Reshaping a nanobody against FlbD

The target is the flagellar protein FlbD from Actinomycetes.

Target sequence: MIIVTRLNDTQFAINPDLIERIHANPDTTLIMVDGANFIVTETMAEVIERIASYRAHVIALAYDTQGEEIPRGPRKL

Starting nanobody, numbered sequentially along the chain: DVQLVESGGGLVQPGGSLRLSCAASGFTDSITFMGWFRQAPGKEREFIGAILKLSGSTFYAVSVKGRFTISRDNSKNTLYLQMNSLRPEDTAVYYCAAEVIDIDTLTFYTYWGQGTLVTVSS

Predicted complex (target, then binder):
């Protein structure tokens, strides 16, 4: 999950695996795989960095487990 | 494509220090983060730490926090791993990795170096 901010300054968590596209028009719009759209105050670069940070932390957890299967969601490496 | 070349591995005594380098080349503008991993003989590959491209924020595996430090030289597209207070259990092949985004498809790719051997032994 990553945290993003609506134009009214309220925060919400979003599953980055469900984001299909990111547009900058000039506001950043997150287009979801189900067709929902969210407009956020973060820049496209900031959203991408939060997704990258999420992915890096998930990878870190996957590689911290010694010899045991890790229960986690799908992940692209 | 991104190409990663690690260097700086070798033999060091327990309690010693070693600095690894990772030179990145190719389409480096699309890198989202870089990181270090290691694999000891007979064990699974283990995460060491990463640095985010945009902010430069770092984070580390618990096993190395306080002993290992990641830094970078953006002018040389080079990632460093400073390893201090080395222990025999730090013996491994150390790998550099980079994550790259294709922004048009929101697709992430991971590239790996060939690795550099670090041996910590008396």
């Amino acid at each position: 999950m990553i945290i993003v901010t609506r134009l009214n300054d309220t925060q919400f968590a979003i599953n980055p695996d469900l984001i299909e596209r990111i547009h900058a028009n000039p506001d950043t719009t997150l287009i979801m795989v189900d067709g929902a759209n969210f407009i956020v105050t973060e820049t496209m670069a900031e959203v991408i960095e939060r997704i990258a940070s999420y992915r890096a932390h998930v990878i870190a957890l996957a590689y911290d487990t010694q010899g045991e299967e890790i229960p986690r969601g799908p992940r692209k490496l | 494509d991104v190409q990663l070349v690690e260097s700086g591995g070798g033999l060091v005594q327990p309690g010693g220090s070693l600095r690894l380098s990772c030179a990145a080349s190719g389409f480096t503008d699309s890198i989202t983060f870089m990181g270090w991993f290691r694999q000891a003989p007979g064990k699974e590959r283990e995460f060491i730490g990463a640095i985010l491209k945009l902010s430069g924020s770092t984070f580390y595996a618990v096993s190395v926090k306080g002993r290992f430090t990641i830094s970078r030289d953006n002018s040389k597209n080079t990632l460093y791993l400073q390893m201090n207070s080395l222990r025999p259990e730090d013996t491994a092949v150390y790998y550099c990795a980079a994550e790259v985004i294709d922004i048009d498809t929101l697709t992430f790719y991971t590239y790996w170096g060939q690795g550099t051997l670090v041996t910590v032994s008396s």

Every structure and outcome here is a computed prediction, not a laboratory measurement.

It seems that p.Phe33Trp and p.Glu99Asp, placed in the starting design, favor predicted binding. In CDR1, Phe33 rests on target Ala56, while the larger Trp33 also covers Ala52 and Ile59. In CDR3, the shorter Asp99 stops packing against target Arg55 but keeps the salt bridge. Broader nonpolar coverage may explain the gain, though neither replacement is tested alone. This candidate becomes the baseline, the design on which further replacements are made.

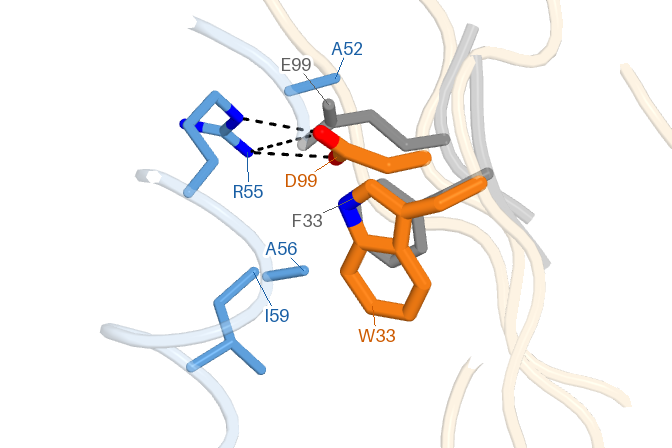
The replacements p.Phe33Trp and p.Glu99Asp, with old side chains gray, new ones orange, and target Ala52, Arg55, Ala56 and Ile59 blue. Only one of the repeated predictions is pictured each time, with dashes for its possible hydrogen bonds; only those that persist from model to model count as bonds in the text.

The candidate with p.Thr32Val, p.Ile103Gly and p.Thr105Glu shows a predicted affinity loss. Val32 in CDR1 meets target Ala52 just as threonine does. In CDR3, glycine gives up Ile103's hydrophobic contact with target Ile48, and Glu105 brings a negative charge to the edge of target Glu20. Either could be costly, and the baseline stays.

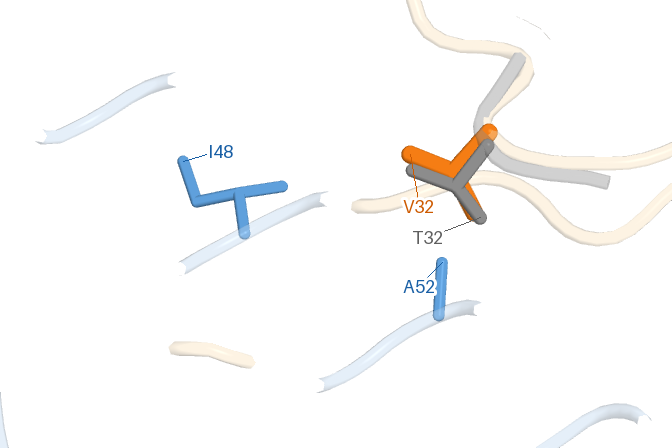
The replacement p.Thr32Val with target Ile48 and Ala52.

The binder is altered by p.Trp33Leu, p.Leu52Phe and p.Lys53Arg, and its predicted grip loosens greatly. No reliable bound arrangement emerges, so only the old contacts offer clues. Leucine may cover less of the target helix than Trp33, while phenylalanine may crowd the spot where CDR2's Leu52 meets target Glu49 and Ser53. Binder Lys53 only grazes that glutamate.

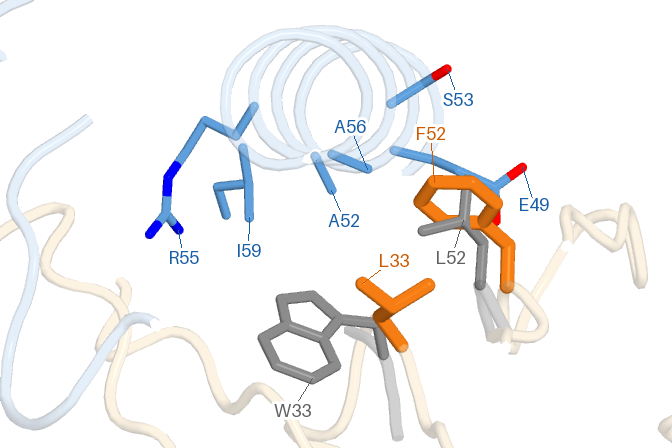
The replacements p.Leu52Phe and p.Trp33Leu with target Glu49, Ala52, Ser53, Ala56 and Ile59.

Placed in the baseline, p.Trp33Leu, p.Asp99Trp and p.Ile103Trp seem strongly unfavorable to predicted binding. The new contacts are uncertain, but tryptophan cannot reproduce Asp99's salt bridge to target Arg55. The candidate also loses the broad Trp33 ring and adds bulk where Ile103 fits against target Ile48.

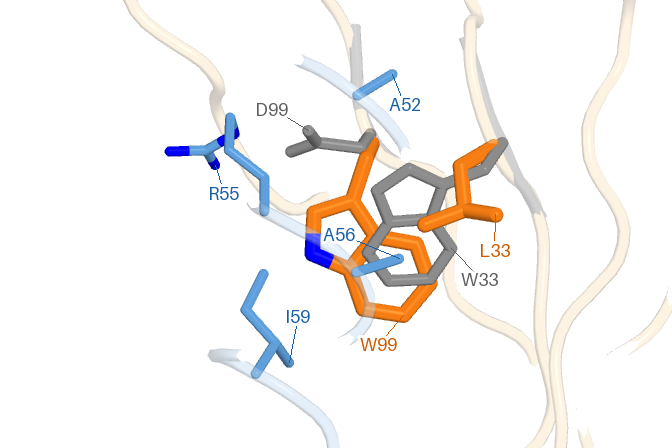
The replacements p.Trp33Leu and p.Asp99Trp, laid onto the baseline's pose, with target Ala52, Arg55, Ala56 and Ile59.

Combining p.Ser55His, p.Leu106Ile and p.Thr110Ile gives a predicted affinity gain. In CDR2, His55 keeps the backbone hydrogen bond to target Glu49, trades serine's other bond to it for packing, and hydrogen-bonds to target Glu46. In CDR3, residue 106 shifts from target Ile19 and Ile22 to Arg21 and Ile22. Ile110 settles against target Ile59, which threonine only skims, plausibly a better hydrophobic match. Binder Phe59 also picks up target Ala60. The credit cannot be divided, and all three replacements enter the baseline.

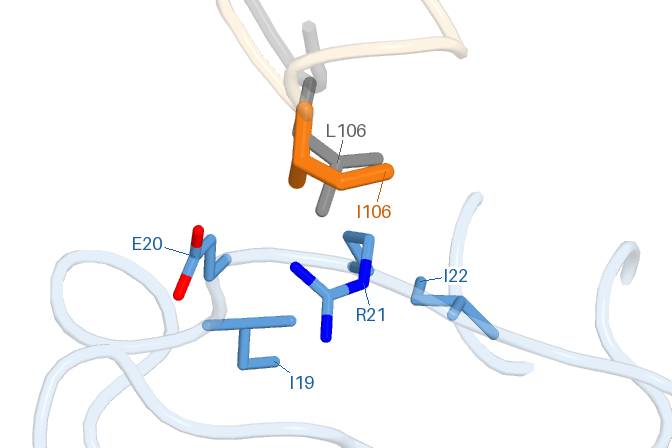
The replacement p.Leu106Ile with target Ile19, Glu20, Arg21 and Ile22.

The binder receives p.Thr32Leu, p.Leu54Tyr and p.Ile106Leu, and its modelled hold becomes much weaker, with no dependable placement on the target. Binder Thr32 lies against target Ala52, and CDR2's Leu54 against target Ala45 and Glu49, so larger side chains may not fit this close to the helix. Leu106 is accommodated in earlier designs and is a less likely cause of so large a drop.

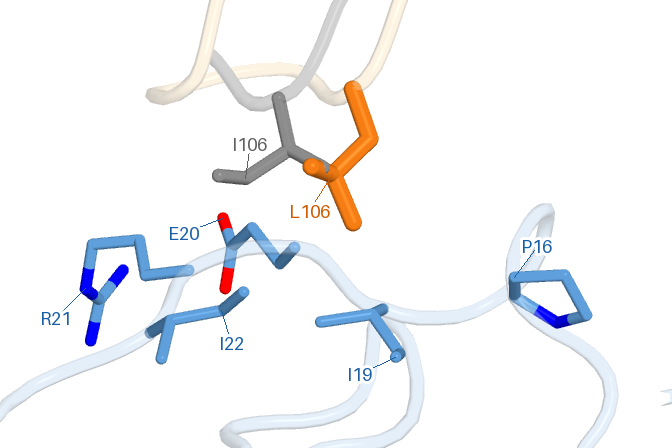
The replacement p.Ile106Leu with target Pro16 and Ile19 through Ile22.

It seems that p.Leu52Pro, p.Gly56Ala and p.Ile106Tyr, added to the baseline, are very unfavorable to computed binding. The complex is too uncertain to read. Proline restricts the backbone and alanine removes glycine's freedom, so CDR2 may lose the shape that suits target Glu49 and Ser53. Tyrosine also puts a large ring where Ile106 meets target Arg21 and Ile22.

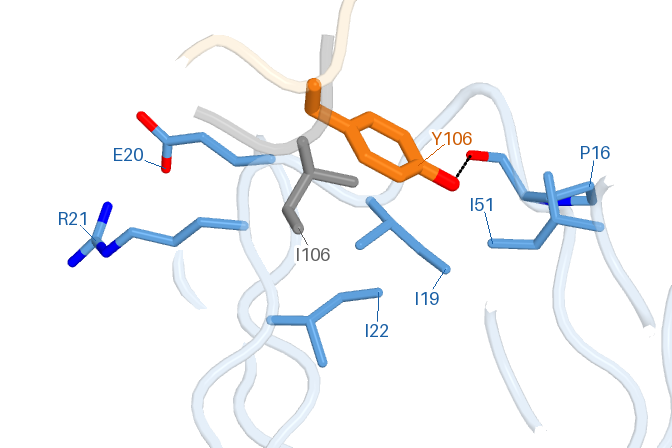
The replacement p.Ile106Tyr with target Pro16, Ile19 through Ile22, and Ile51.

The candidate carrying p.Leu52Lys, p.Leu54Asn and p.Thr105His shows a large predicted affinity loss and no trustworthy binding geometry. Both CDR2 leucines ordinarily lie against the target helix around Glu49, and polar substitutes probably cover it poorly, even though lysine complements the charge. Binder Thr105 has only a faint contact with target Glu20 to lose.

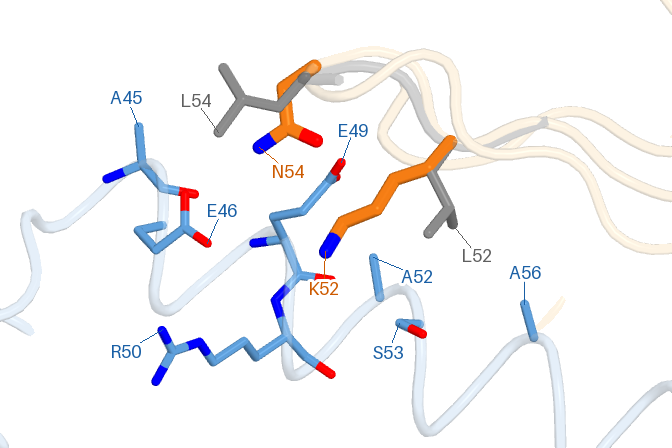
The replacements p.Leu52Lys and p.Leu54Asn, laid onto the baseline's pose, with target Ala45, Glu49 and Ser53.

The binder is changed by p.Asp99Thr, p.Asp104Ile and p.Phe108Tyr. Its expected grip slackens sharply, and its position becomes unclear. Threonine lacks the charge that pairs Asp99 with target Arg55, and tyrosine adds a hydroxyl where Phe108 presses on target Ile51 and Arg55. Binder Asp104 merely brushes target Arg21, so its removal may matter less.

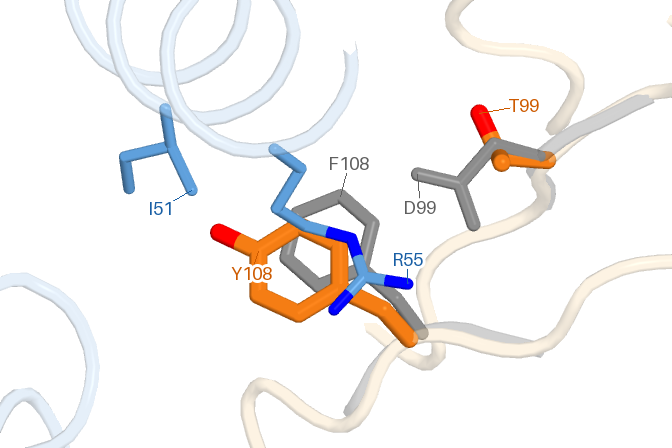
The replacements p.Phe108Tyr and p.Asp99Thr, laid onto the baseline's pose, with target Ile51 and Arg55.

In the baseline, p.Leu54His, p.Asp99Tyr and p.Ile103Met appear highly unfavorable to predicted binding. No convincing complex forms in the model. Losing the acid opposite target Arg55 is again a plausible cause, but the candidate also changes Leu54, which covers target Ala45 and Glu49, and Ile103, which meets target Ile48.

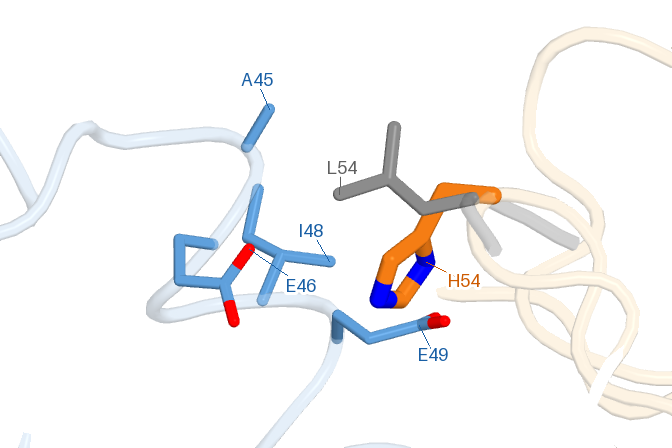
The replacement p.Leu54His, laid onto the baseline's pose, with target Ala45, Glu46, Ile48 and Glu49.

Together, p.Asp99Arg, p.Ile101His and p.Phe108Leu bring a steep loss of predicted affinity, leaving the new contacts unresolved. Arginine would set a positive charge opposite target Arg55, turning attraction into likely repulsion. Histidine is more polar than Ile101, which sits on target Ile48, and leucine lacks the flat face that Phe108 offers target Ile51 and Arg55.

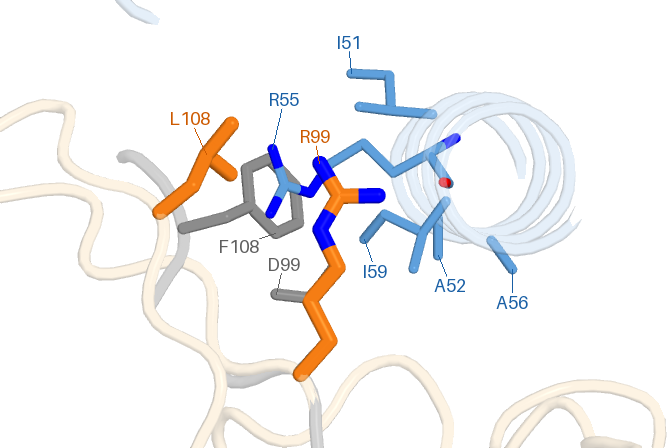
The replacements p.Asp99Arg and p.Phe108Leu, laid onto the baseline's pose, with target Ile51, Arg55 and Ile59.

The binder is altered by p.Lys53Arg, p.Asp102Asn and p.Tyr109Thr, and its predicted grip tightens. Arg53, like lysine, only grazes target Glu49, and CDR3 positions 102 and 109 make no lasting target contact before or after. The contacts do not explain this gain. All three replacements join the baseline.

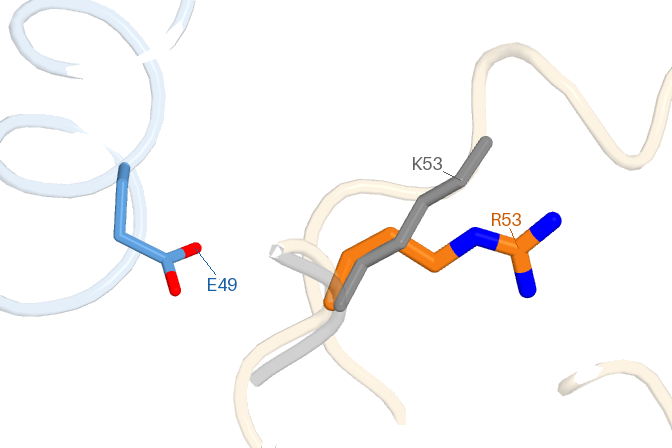
The replacement p.Lys53Arg with target Glu49.

It seems that p.Trp33Phe, p.Asp99Glu and p.Ile106Tyr, placed in this baseline, are unfavorable to predicted binding. Phe33 keeps target Ala56 and Ile59 but misses Ala52, while Glu99 retains the bridge to target Arg55. Ile106 in this baseline lies along target Glu20, Arg21 and Ile22. Tyrosine leaves target Arg21, adds Ile19 and Ile51, and hydrogen-bonds to the backbone of target Pro16, yet binder Ile103 loses target Ile48. Contacts gained at one position may come at a neighbor's expense.

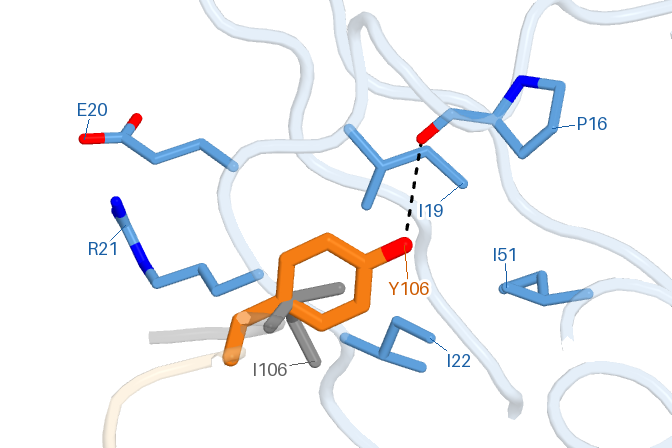
The replacement p.Ile106Tyr with target Pro16, Ile19 through Ile22, and Ile51.

The candidate with p.Trp33Phe, p.His55Ser and p.Asp99Glu loses predicted affinity. All three restore starting residues. The salt bridge to target Arg55 survives, and Ser55 swaps packing for a hydrogen bond at target Glu49. However, binder residue 33 no longer reaches target Ala52, and binder Phe59 parts from target Ala60, so reduced packing is a reasonable explanation.

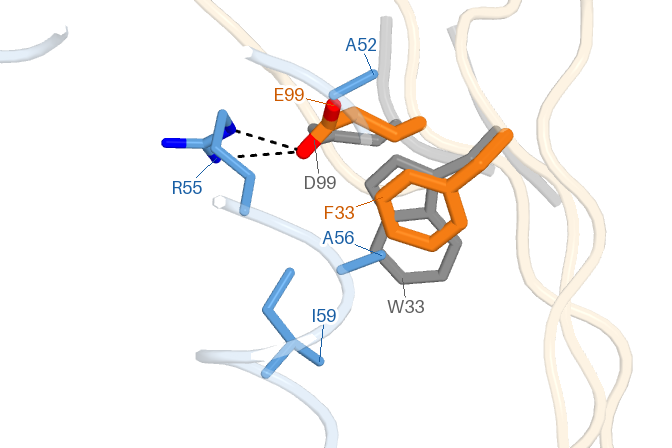
The replacements p.Trp33Phe and p.Asp99Glu with target Ala52, Arg55, Ala56 and Ile59.

The binder takes on p.Leu52Arg and p.Asp99Gln. Its computed hold weakens severely, and it has no well-defined position on the target. Glutamine can form hydrogen bonds but cannot balance the charge of target Arg55. Arginine, like lysine before it, may be too long and polar for Leu52's place against target Glu49 and Ser53.

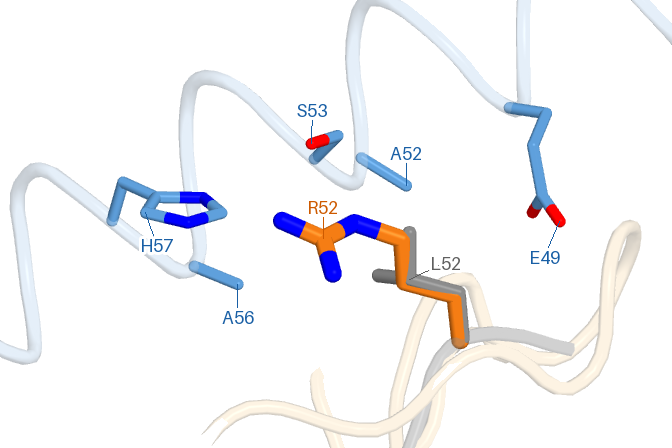
The replacement p.Leu52Arg, laid onto the baseline's pose, with target Glu49, Ser53 and His57.

Introduced into the baseline, p.Leu54His and p.Ile106Trp seem strongly unfavorable to modelled binding. His54 still touches target Glu49 but loses leucine's backbone hydrogen bond to it, along with the contact with target Ala45. Trp106 leaves target Arg21, spreads over Ile19, Glu20, Ile22, Ile48 and Ile51, and hydrogen-bonds to the Ile19 backbone. The CDR2 losses may outweigh this wider footprint, or the bulky ring may itself strain the fit.

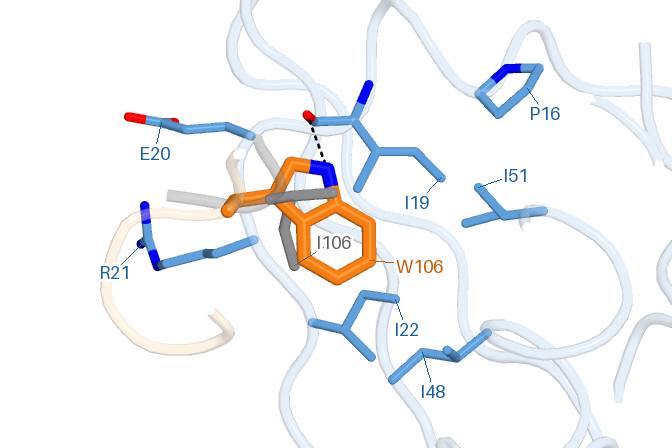
The replacement p.Ile106Trp with target Ile19 through Ile22, Ile48 and Ile51.

Combining p.Trp33Phe, p.Asp99Glu and p.Thr105Glu produces a large predicted affinity loss. Phe33 again misses target Ala52, and Glu99 still pairs with target Arg55. The drop exceeds those of the other candidates with these two reversions, which casts suspicion on Glu105. Repulsion from target Glu20 is possible, although that contact is marginal both before and after.

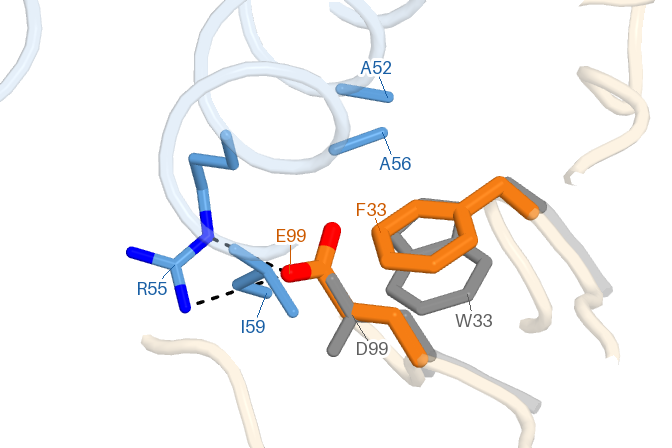
The replacements p.Trp33Phe and p.Asp99Glu with target Ala52, Arg55, Ala56 and Ile59.

The binder is modified by p.Trp33Ala, p.Asp99Gln and p.Ile106Trp, and its predicted grip becomes far looser. With no credible bound structure, the likely costs are the missing ring over target Ala52, Ala56 and Ile59 and the missing charge opposite target Arg55. Whatever Trp106 offers near the target strand does not compensate.

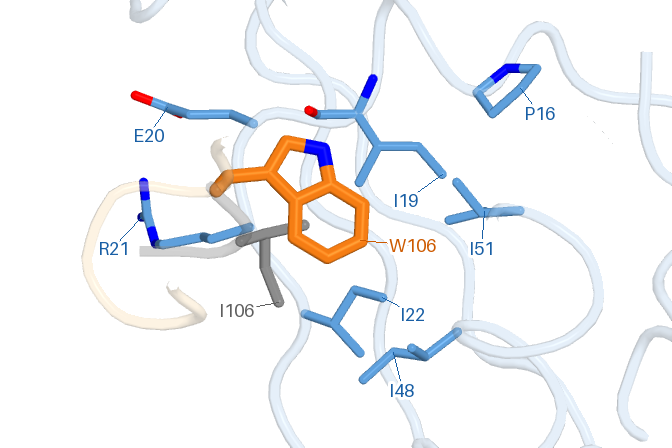
The replacement p.Ile106Trp with target Pro16, Ile19 through Ile22, Ile48 and Ile51.

It seems that p.Arg53Ser, p.His55Ser and p.Ile106Leu, placed in the baseline, work against predicted binding. Ser53 remains at the fringe of target Glu49, and Ser55 exchanges packing there for a hydrogen bond. Leu106 keeps target Ile22 but trades Glu20 and Arg21 for Ile19. Binder Thr32 gains target Ala52, while binder Phe59 loses target Ala60, as in the other candidate that restores Ser55. This hints that histidine helps seat CDR2, and the baseline stays.

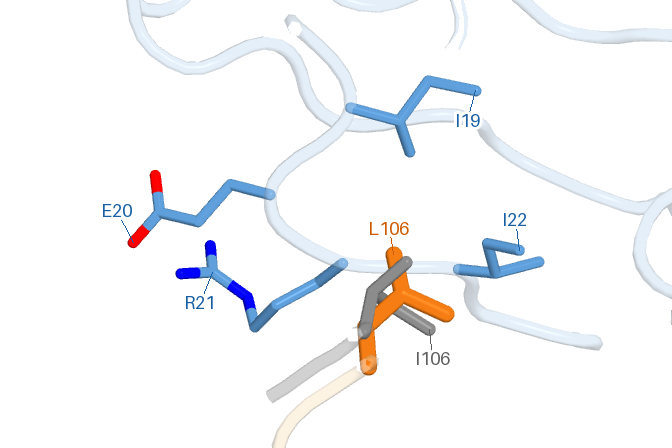
The replacement p.Ile106Leu with target Ile19, Glu20, Arg21 and Ile22.

The best design overall carries p.Phe33Trp, p.Lys53Arg, p.Ser55His, p.Glu99Asp, p.Asp102Asn, p.Leu106Ile, p.Tyr109Thr and p.Thr110Ile. Its predicted binding is far better than that of the starting nanobody, and its interface is modelled with confidence.

Final sequence: DVQLVESGGGLVQPGGSLRLSCAASGFTDSITWMGWFRQAPGKEREFIGAILRLHGSTFYAVSVKGRFTISRDNSKNTLYLQMNSLRPEDTAVYYCAADVINIDTITFTIYWGQGTLVTVSS

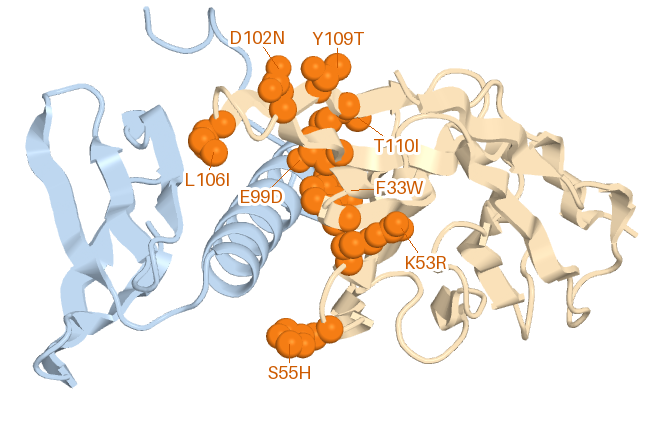
The whole final complex, with the target pale blue, the binder pale orange and side chains that differ from the start as orange spheres.

The predictions favor a binder that covers the target helix from Met44 to Tyr63 with mostly nonpolar side chains and answers target Arg55 with an acid. At the center, that means tryptophan at binder position 33, over target Ala52, Ala56 and Ile59, together with aspartate at 99. Glutamate also makes the salt bridge, whereas every candidate without an acid there fares far worse, though always alongside other replacements.

In CDR2, the favored set is leucine at 52 and 54 and histidine at 55, gathered around target Glu49, with Phe59 farther along the helix. In CDR3, Ile101 and Ile103 cover target Ile48, Phe108 meets target Ile51 and Arg55, Ile110 reaches target Ile59, and a compact Ile106 lies on the target strand at Glu20 to Ile22. Framework residues Phe37, Arg45, Phe47 and Trp112 surround target Tyr63, though no candidate varies them.

The predictions argue against shrinking binder residue 33, removing the negative charge at 99, exchanging the CDR2 leucines for polar or aromatic residues or proline, and placing glutamate at 105 or a large ring at 106. Because the replacements come in groups, these are tendencies, and the modelled preference is for keeping the whole set of helix contacts over enlarging the footprint of any one side chain.